The target is the Cu/Ag efflux protein CusF: MKNTFVRFAAVAALSLAAITAQATVNTYQAHGSVVAVNAADQTITVKQDAVSELGWPARTFTYKANGSNVLNGIEAGQTVDVKFTSSNTFNANAHFVTPVSQ
The starting binder is an antibody Fv, VH and then VL: VH: EVQLLESGGGLVQPGGSLRLSCAVSGITFSKSLMNWVRQAPGKGLEWIGIIDGGGSAVYATWAKGRFTISRDNSKNTVYLQMNSLRAEDTAVYYCARPLFAEVSPFVMDLWGQGTLVTVSS VL: DIQMTQSPSSVSASVGDRVTITCQSSPSLYDAFLSWYQQKPGKAPKLLIYEASTLQSGVPSRFSGSGSGTDFTLTISSLQPEDFATYYCGGWDDSSNTRTFGGGTKVEIK

Co-folded model of the target and the binder:
Amino acid sequence: MKNTFVRFAAVAALSLAAITAQATVNTYQAHGSVVAVNAADQTITVKQDAVSELGWPARTFTYKANGSNVLNGIEAGQTVDVKFTSSNTFNANAHFVTPVSQ
Amino acid sequence: EVQLLESGGGLVQPGGSLRLSCAVSGITFSKSLMNWVRQAPGKGLEWIGIIDGGGSAVYATWAKGRFTISRDNSKNTVYLQMNSLRAEDTAVYYCARPLFAEVSPFVMDLWGQGTLVTVSS
Amino acid sequence: DIQMTQSPSSVSASVGDRVTITCQSSPSLYDAFLSWYQQKPGKAPKLLIYEASTLQSGVPSRFSGSGSGTDFTLTISSLQPEDFATYYCGGWDDSSNTRTFGGGTKVEIK
């Protein structure tokens, strides 16, 4: 899993880019239906399709919203795409939750 | 056939440390979740924690700070490091994992036979 | 933390009896995260049911799982001699990243 950072020193000028080599941040997308939204905890629970890039089978999973506006207008029962980041199987941060037509 | 084998159990004094191993055989690679579960004599099952393929682990609240799960994917082995052991840590220790992670990654359909840890004063 | 309350703690039954075992989750638990296990003395647990109601391969059809949310049930429709064992429910809570087992139900010969 790679993370992408837009962080460049003037490495070309110094050619020490190895010390400024950037970790790659990968974003992933899940598709599913919203089971619950918890505004107080800023979480969304989605019954989602597999995310093969992470080896996740279809699962019900709870995302932490990465910002107070991520969950605005999102309700249980909606079909959504979730754009998220994760470094492990247990935690993921949702950056965008987009309702999609059925 | 895929098998799990725990090892490293034995007798240890209170306050001591012990590292258990769980070796996986019969497959060449796995990114599956690996659980540790214990069972004190005559008692029920108690979940300790779980580790993912990348080495991130989460634990039961009672286990945090004393128990650490790690893995070496090149050896297909998961470890349980136990520190500051007490009499109540006496139990059979099992490792467990899903056999087919792509179906249900949080089930435990493959279990080892267990290894006994006895903590006695 | 999830609390799993399993009942009864034991049941005496005869071969052929219908046996029902319940688990209550607090808070509620998604079906995908509820499993049932059988354990015989001196042996590791064996998965019977996952996702609340899905029978594991090789498990006899006399075993079934039902329920959702806070209440889950394991049923053995006609008890066989090999079914005398201790049964556990187990739940995974994705929100707290914890797993909890019920206290177990010992099924004994009457």
């Amino acid at each position: 899993m790679k993370n992408t950072f837009v962080r460049f020193a003037a490495v070309a000028a110094l050619s020490l880019a190895a010390i400024t080599a950037q970790a790659t941040v990968n974003t992933y997308q899940a598709h599913g239906s919203v089971v619950a939204v918890n505004a107080a905890d800023q979480t969304i629970t989605v019954k989602q399709d597999a995310v093969s890039e992470l080896g996740w089978p279809a699962r019900t999973f709870t995302y932490k919203a990465n910002g107070s506006n991520v969950l605005n207008g999102i309700e249980a029962g909606q079909t959504v795409d979730v754009k998220f980041t994760s470094s492990n199987t247990f935690n993921a941060n949702a950056h965008f939750v987009t309702p999609v037509s059925q | 056939e895929v098998q799990l084998l725990e090892s490293g159990g034995g007798l240890v004094q209170p306050g001591g440390s012990l590292r258990l191993s769980c070796a996986v055989s019969g497959i060449t690679f796995s990114k599956s979740l690996m659980n540790w579960v214990r069972q004190a004599p005559g008692k029920g099952l108690e979940w300790i924690g779980i580790i993912d393929g990348g080495g991130s682990a989460v634990y039961a609240t009672w286990a945090k700070g004393r128990f650490t799960i790690s893995r070496d994917n090149s050896k297909n082995t998961v470890y349980l490091q136990m520190n500051s052991l007490r009499a109540e840590d006496t139990a059979v220790y099992y490792c467990a994992r899903p056999l087919f992670a792509e179906v249900s990654p949080f089930v435990m359909d493959l279990w080892g036979q267990g290894t006994l840890v006895t903590v006695s004063s | 933390d999830i609390q799993m309350t399993q009942s009864p703690s034991s049941v005496s039954a005869s071969v052929g009896d219908r046996v029902t075992i319940t688990c209550q989750s607090s808070p509620s638990l998604y079906d995908a995260f509820l499993s049932w296990y059988q354990q015989k003395p001196g042996k590791a647990p064996k998965l019977l049911i996952y996702e609340a109601s899905t029978l594991q391969s090789g498990v006899p059809s006399r075993f079934s799982g039902s329920g959702s949310g806070t209440d889950f049930t394991l049923t053995i429709s006609s008890l066989q001699p090999e079914d005398f064992a201790t049964y556990y429910c187990g739940g995974w809570d994705d929100s707290s990243n914890t797993r909890t087992f019920g206290g177990g139900t010992k099924v004994e010969i009457k």

Residues are numbered sequentially along each chain, so the antibody numbers here are not those of a standard scheme. Every structure and every ranking below is computed, and nothing has been tested at the bench.

The site on CusF has two neighboring parts. One is a loop, Asn88 to Asn91, where Phe90 offers a broad aromatic face among polar neighbors. The other is a strand surface around Arg59, Thr60 and Thr62, which is polar and carries the positive charge of Arg59. The loop from Gly55 to Ala58 lies close by. In the starting model, VH covers the first part: Leu33, Ile50, Val58 and Phe106 lie against Phe90, Ser56 touches Asn88, and Asp52 hydrogen-bonds to Thr89, both side chain and backbone. VL adds Asn97, which hydrogen-bonds to the backbone of Phe90, and Asp94, which forms a salt bridge with Arg59.

The first mutant is VL A32E + S95T. Ala32, in CDR-L1, has no steady contact with the target, and Ser95, in CDR-L3, only grazes Thr62. The mutant scores above the starting design and becomes the incumbent. Glu32 now hydrogen-bonds to Thr60, side chain and backbone, while Thr95 touches nothing steadily. The binder also shifts on the target. A polar, charged side chain probably suits this polar strand better than a methyl group, though the two mutations are not separated.

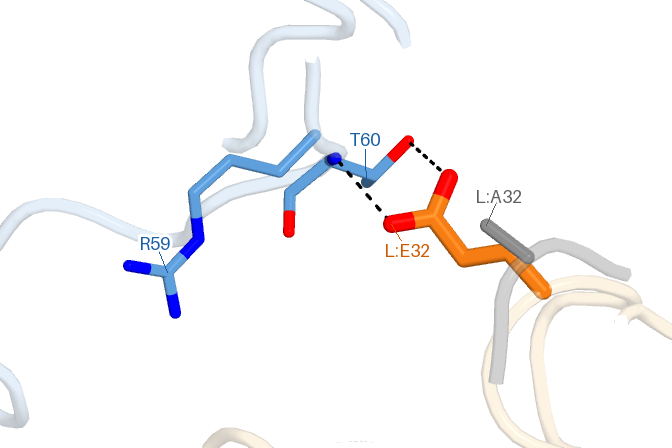
VL A32E near target residues Arg59 and Thr60, with the old side chain in gray, the new one in orange and the target in blue. Each close-up shows one of several predicted models, with close polar atoms joined by dashes; the text counts only contacts that most of the models share.

Next comes VH D52L + VH S104I + VL D94E. In the incumbent, Asp52 (CDR-H2) holds Thr89 by hydrogen bonds and lies against Phe90. Ser104 (CDR-H3) brushes Pro57, and Asp94 (CDR-L3) now hydrogen-bonds to Thr62. This mutant scores far below the incumbent, which stays. The model cannot place it reliably, so there are no new contacts to read. Leucine cannot hydrogen-bond through its side chain, which may matter at Thr89, but three mutations arrive together.

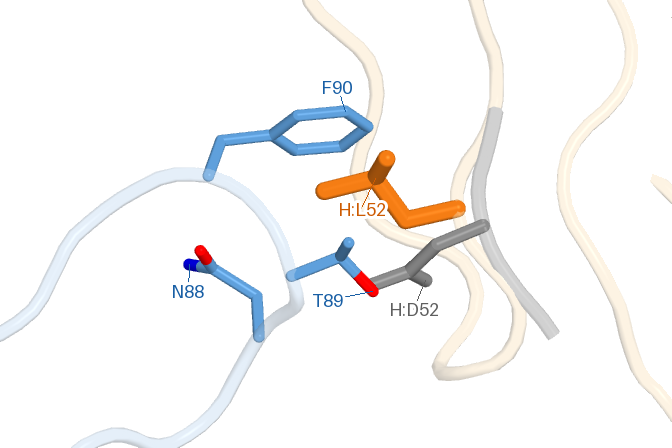
VH D52L, laid onto the earlier design's pose, near target residues Asn88, Thr89 and Phe90.

VL D94E is then tried alone. Asp94 still hydrogen-bonds to Thr62. The mutant scores level with the incumbent, which is kept. Glu94 rests against Thr62 without the hydrogen bond, and VH Val103 gains contact with Gly55 and Trp56. The two acids are alike in charge, which may be why so little changes.

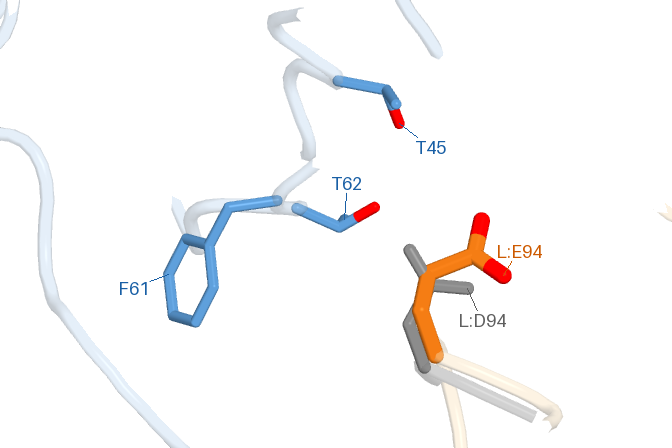
VL D94E near target residues Thr45, Phe61 and Thr62.

The next mutation, VH S56Y, is in CDR-H2, where Ser56 touches only Asn88. The mutant is predicted to bind better and becomes the incumbent. Tyr56 keeps Asn88, adds Phe90 and hydrogen-bonds to Asn91. A large aromatic side chain with a hydroxyl group can cover more of this loop than serine can, and that is the likely gain.

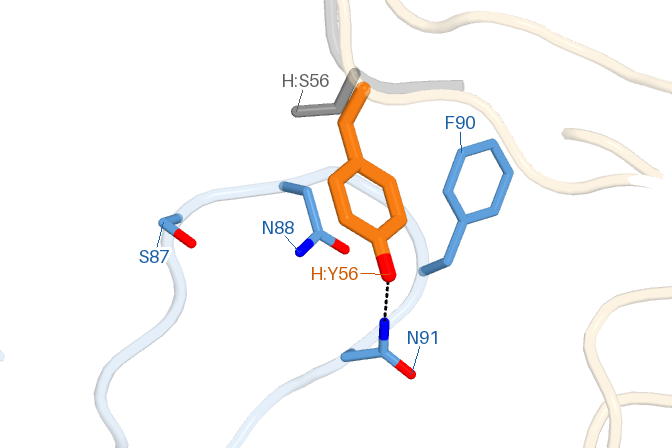
VH S56Y near target residues Ser87, Asn88, Phe90 and Asn91.

VL D94V returns to CDR-L3, where Asp94 hydrogen-bonds to Thr62. The mutation is expected to help, and Val94 is carried forward. The hydrogen bond goes, and valine lies against Phe61 instead. It seems that a small hydrophobic side chain serves better here than an acid.

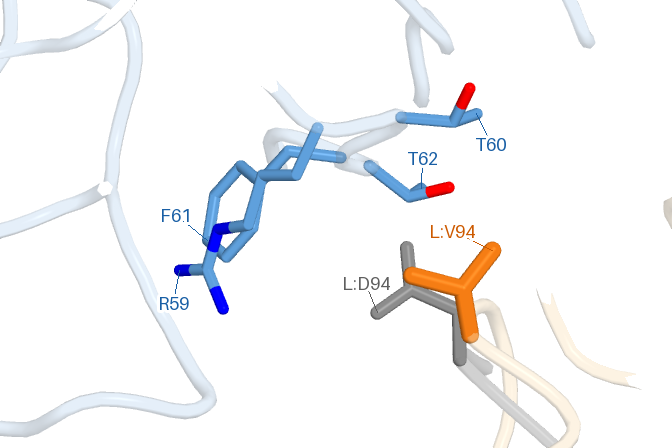
VL D94V near target residues Arg59, Thr60, Phe61 and Thr62.

Now three mutations are made at once: VH A101G + VH F106H + VL F33Y. In CDR-H3, Ala101 grazes Pro57 and Phe106 lies against Phe90. In CDR-L1, Phe33 lies against Thr60. The mutant scores above the incumbent and replaces it. The binder shifts again. Gly101 has no steady contact, His106 sits against Arg59, and Tyr33 hydrogen-bonds to Arg59 and to the backbone of Thr60 while still touching the Thr60 side chain. VH Val103 reaches Thr89 and Ser104 reaches Pro57, while Leu33 of VH loses Phe90, Pro105 loses Pro57 and Val94 loses Phe61. The hydroxyl of Tyr33 gives VL a polar group that phenylalanine lacks, a plausible benefit, but the trial cannot divide the credit.

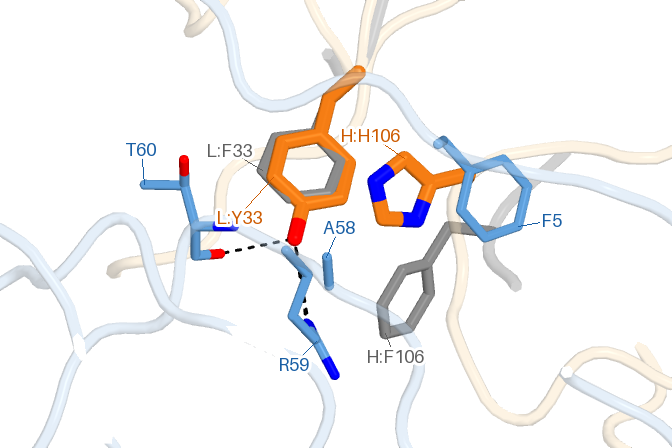
VL F33Y and VH F106H, with the old binder laid onto the new pose, near target residues Phe5, Ala58, Arg59 and Thr60.

Another triple follows: VH F29W + VH D52Q + VL Y30H. Phe29 (CDR-H1) has no steady contact. Asp52 holds Thr89 and Phe90 as before, and Tyr30 (CDR-L1) lies against Val35, Thr45 and Thr60. The mutant is predicted to bind far worse, and the incumbent stands. Again the model offers no dependable placement. Glutamine is polar but uncharged, so losing the negative charge at 52 is one suspect among three changes.

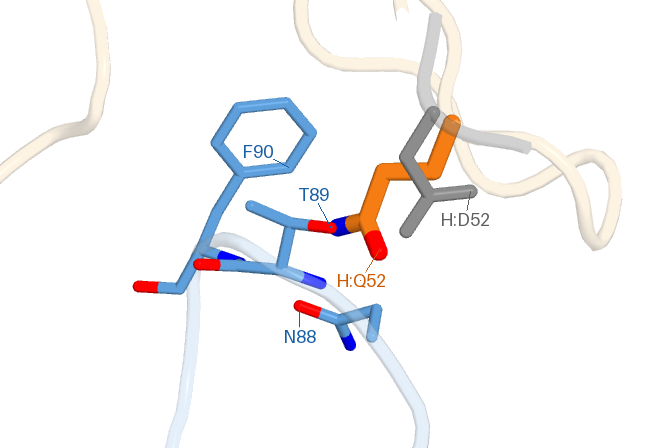
VH D52Q, laid onto the earlier design's pose, near target residues Asn88, Thr89 and Phe90.

VL E32Y tests position 32 on its own. Glu32 now touches Arg59 as well as Thr60 and keeps both hydrogen bonds to Thr60. The mutation is expected to hurt badly, and the incumbent stays. Tyr32 finds no steady contact. The pose shifts, VH Ser104 loses Pro57, and VL Tyr30 loses Val35 and Thr45. Tyrosine is bulkier and lacks the negative charge that suits a neighbor like Arg59, a likely part of the cost.

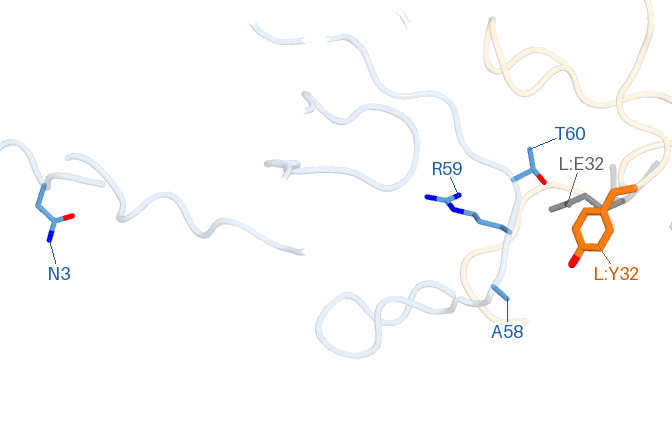
VL E32Y near target residues Asn3, Ala58, Arg59 and Thr60.

VL Y50E is a framework mutation, next to CDR-L2, at a residue with no steady target contact. The mutant and the incumbent score about the same, so Tyr50 remains. Glu50 touches nothing steadily either, which agrees with the flat result.

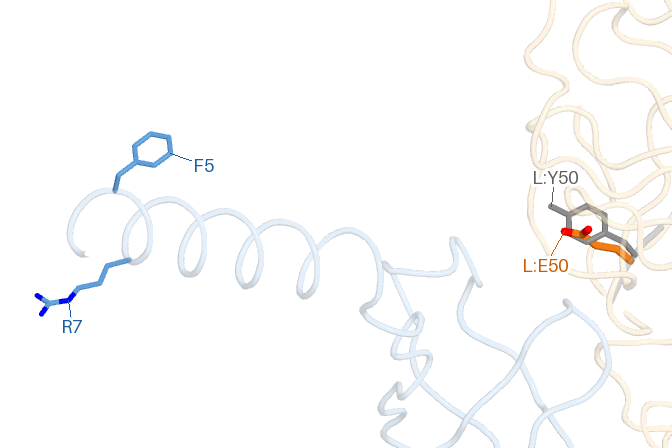
VL Y50E near target residues Phe5 and Arg7.

With VL Y33W, the residue replaced is Tyr33, which hydrogen-bonds to Arg59 and to the backbone of Thr60 and rests on Thr60. The mutant scores far below the incumbent, which stands. Trp33 lies against Arg59 but loses both hydrogen bonds and Thr60. Tryptophan is aromatic too, so aromaticity alone appears not to be enough here.

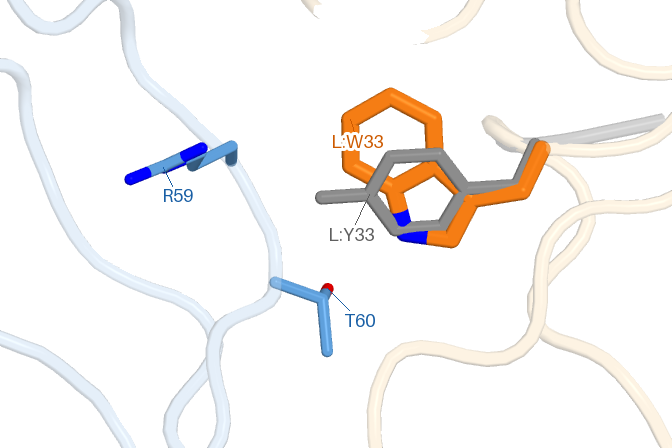
VL Y33W near target residues Arg59 and Thr60.

VH Y56S + VL E32A takes two positions back to their starting residues. Tyr56 touches Asn88 and Phe90 and hydrogen-bonds to Asn91; Glu32 holds Thr60 and touches Arg59. The mutant is predicted to bind far worse, so both residues stay. Ser56 keeps only Asn88, and Ala32 merely brushes Thr60. The pose shifts: VH Leu33 regains Phe90, but Ser104 loses Pro57 and VL Tyr33 loses its hydrogen bond to Arg59. Both replacements are smaller and reach less of the target, though their shares of the loss are unknown.

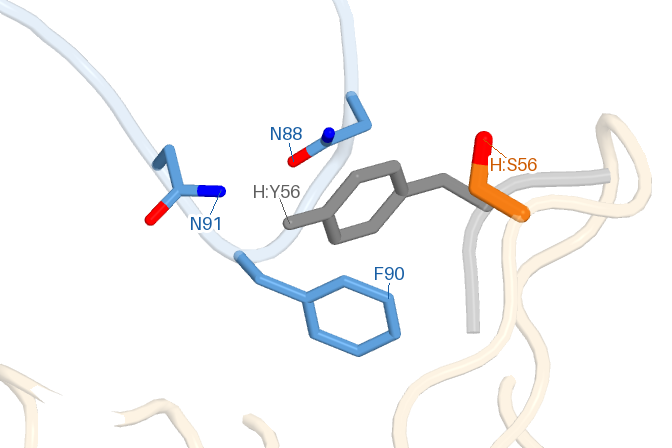
VH Y56S near target residues Asn88, Phe90 and Asn91.

VH Y56S + VH P105S + VL E32A adds a third change to that pair. Pro105, in CDR-H3, only skims Arg59; Tyr56 and Glu32 make the contacts just described. This mutant also scores far below the incumbent, which is unchanged. Ser56 is left with Asn88, while Ser105 and Ala32 have no steady contact. The pose shifts, and Leu33 of VH again gains Phe90. VL loses the Tyr33 hydrogen bond to Arg59, the contact of Trp92 with Phe90, and the hydrogen bond from Asn97 to Asn91. Since the pair alone already does badly, the effect of P105S cannot be read.

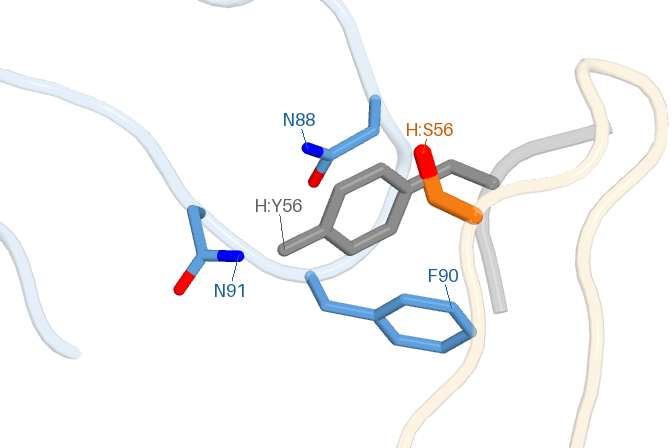
VH Y56S, from the mutant that also carries P105S, near target residues Asn88, Phe90 and Asn91.

VH D52N is a small change made alone. Asp52 hydrogen-bonds to the side chain and backbone of Thr89 and lies against both Thr89 and Phe90. The mutation is expected to hurt badly, and Asp52 stays. Asn52 keeps a hydrogen bond to the Thr89 side chain and contact with Phe90, but loses the one to the backbone. Asparagine is close to aspartate in size, so the missing negative charge is the likely difference.

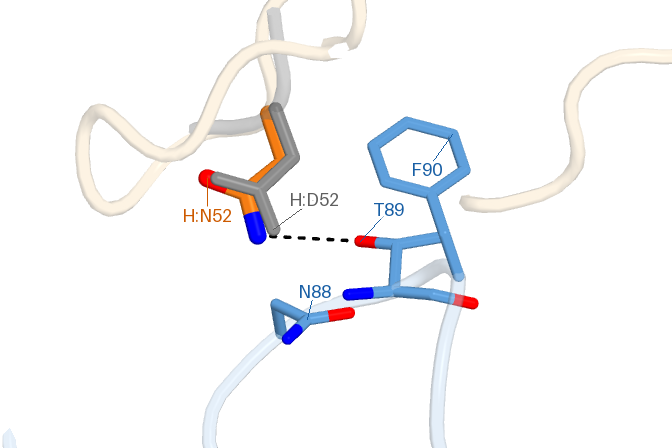
VH D52N near target residues Asn88, Thr89 and Phe90.

The next mutant is VH G101H + VL Y30N + VL V94L. Gly101 has no steady contact, Tyr30 covers Val35, Thr45 and Thr60, and Val94 lightly meets Arg59, Thr60 and Thr62. The mutant scores below the incumbent, which is retained. His101 grazes Pro57, Leu94 lies against Thr60, and Asn30 keeps only Thr60. VH Val103 also loses Thr89. Asparagine is smaller than tyrosine and not aromatic, so it may cover too little, but the other two mutations could share the blame.

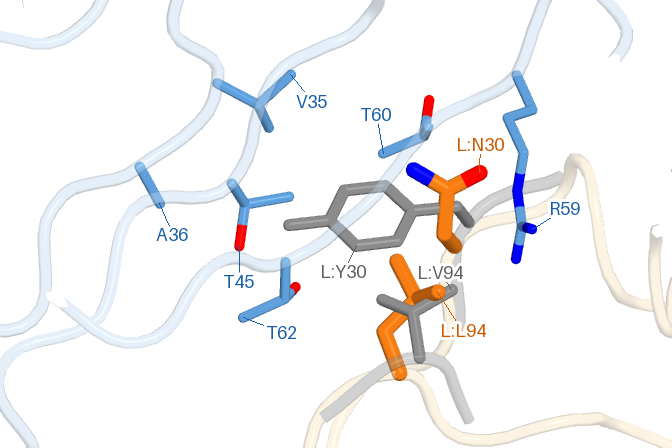
VL Y30N and V94L near target residues Val35, Ala36, Thr45, Arg59, Thr60 and Thr62.

VL E51I changes a CDR-L2 residue with no steady target contact. The mutant is predicted to bind worse, and Glu51 stays. Ile51 touches nothing steadily, yet Tyr33 loses its hydrogen bond to Arg59. That is an indirect clue at most; the contacts do not show how position 51 causes it.

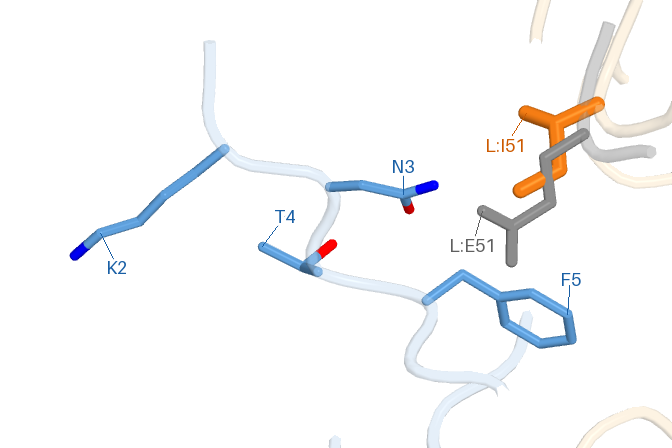
VL E51I near target residues Lys2, Asn3, Thr4 and Phe5.

The best design is therefore the incumbent set by the A101G + F106H + F33Y mutant. It carries S56Y, A101G and F106H in VH and A32E, F33Y, D94V and S95T in VL, and it scores far above the start: VH: EVQLLESGGGLVQPGGSLRLSCAVSGITFSKSLMNWVRQAPGKGLEWIGIIDGGGYAVYATWAKGRFTISRDNSKNTVYLQMNSLRAEDTAVYYCARPLFGEVSPHVMDLWGQGTLVTVSS VL: DIQMTQSPSSVSASVGDRVTITCQSSPSLYDEYLSWYQQKPGKAPKLLIYEASTLQSGVPSRFSGSGSGTDFTLTISSLQPEDFATYYCGGWDVTSNTRTFGGGTKVEIK

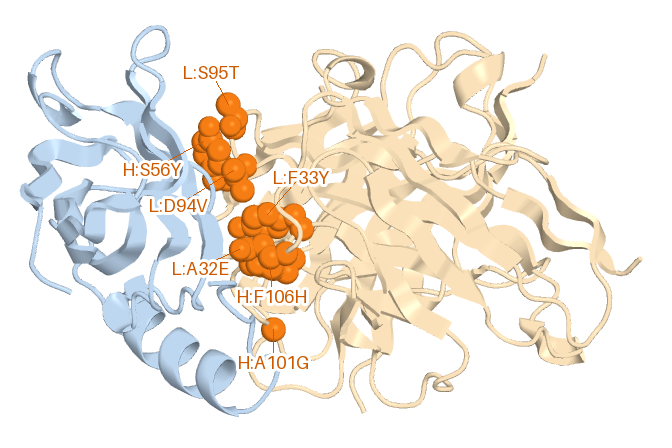
The whole final complex, with the target in pale blue, the binder in pale orange and the side chains that differ from the start as orange spheres.

What does this site want from a binder? At the Thr89 and Phe90 loop, the predictions favor an acid at VH 52: asparagine alone does far worse, and leucine and glutamine appear only in mutants that fail badly. Beside it, VH 56 favors tyrosine, which scores better than serine when tested alone. Ile50 and Val58 of VH, with Trp92 and Asn97 of VL, complete the modelled grip on Phe90, but none of these four is varied.

At the Arg59 and Thr60 strand, the predictions favor glutamate at VL 32 and tyrosine at VL 33. Tyrosine at 32 and tryptophan at 33 each do far worse alone, so the two positions are not interchangeable. The cases against alanine at 32 and phenylalanine at 33 are weaker, since those comparisons always include other mutations. Tyr30 looks worth keeping, with the same caution. At VL 94, valine scores above aspartate, and glutamate only matches aspartate; leucine is seen only in a group that scores worse. His106 of VH faces Arg59 but arrived in a group, so its own value is open.

The predictions advise against removing the charge at VH 52, and against trading a side chain that hydrogen-bonds for a bulkier one that does not. Distance from the target is no guarantee of freedom either: VL 50 tolerates a change, while its neighbor 51 does not.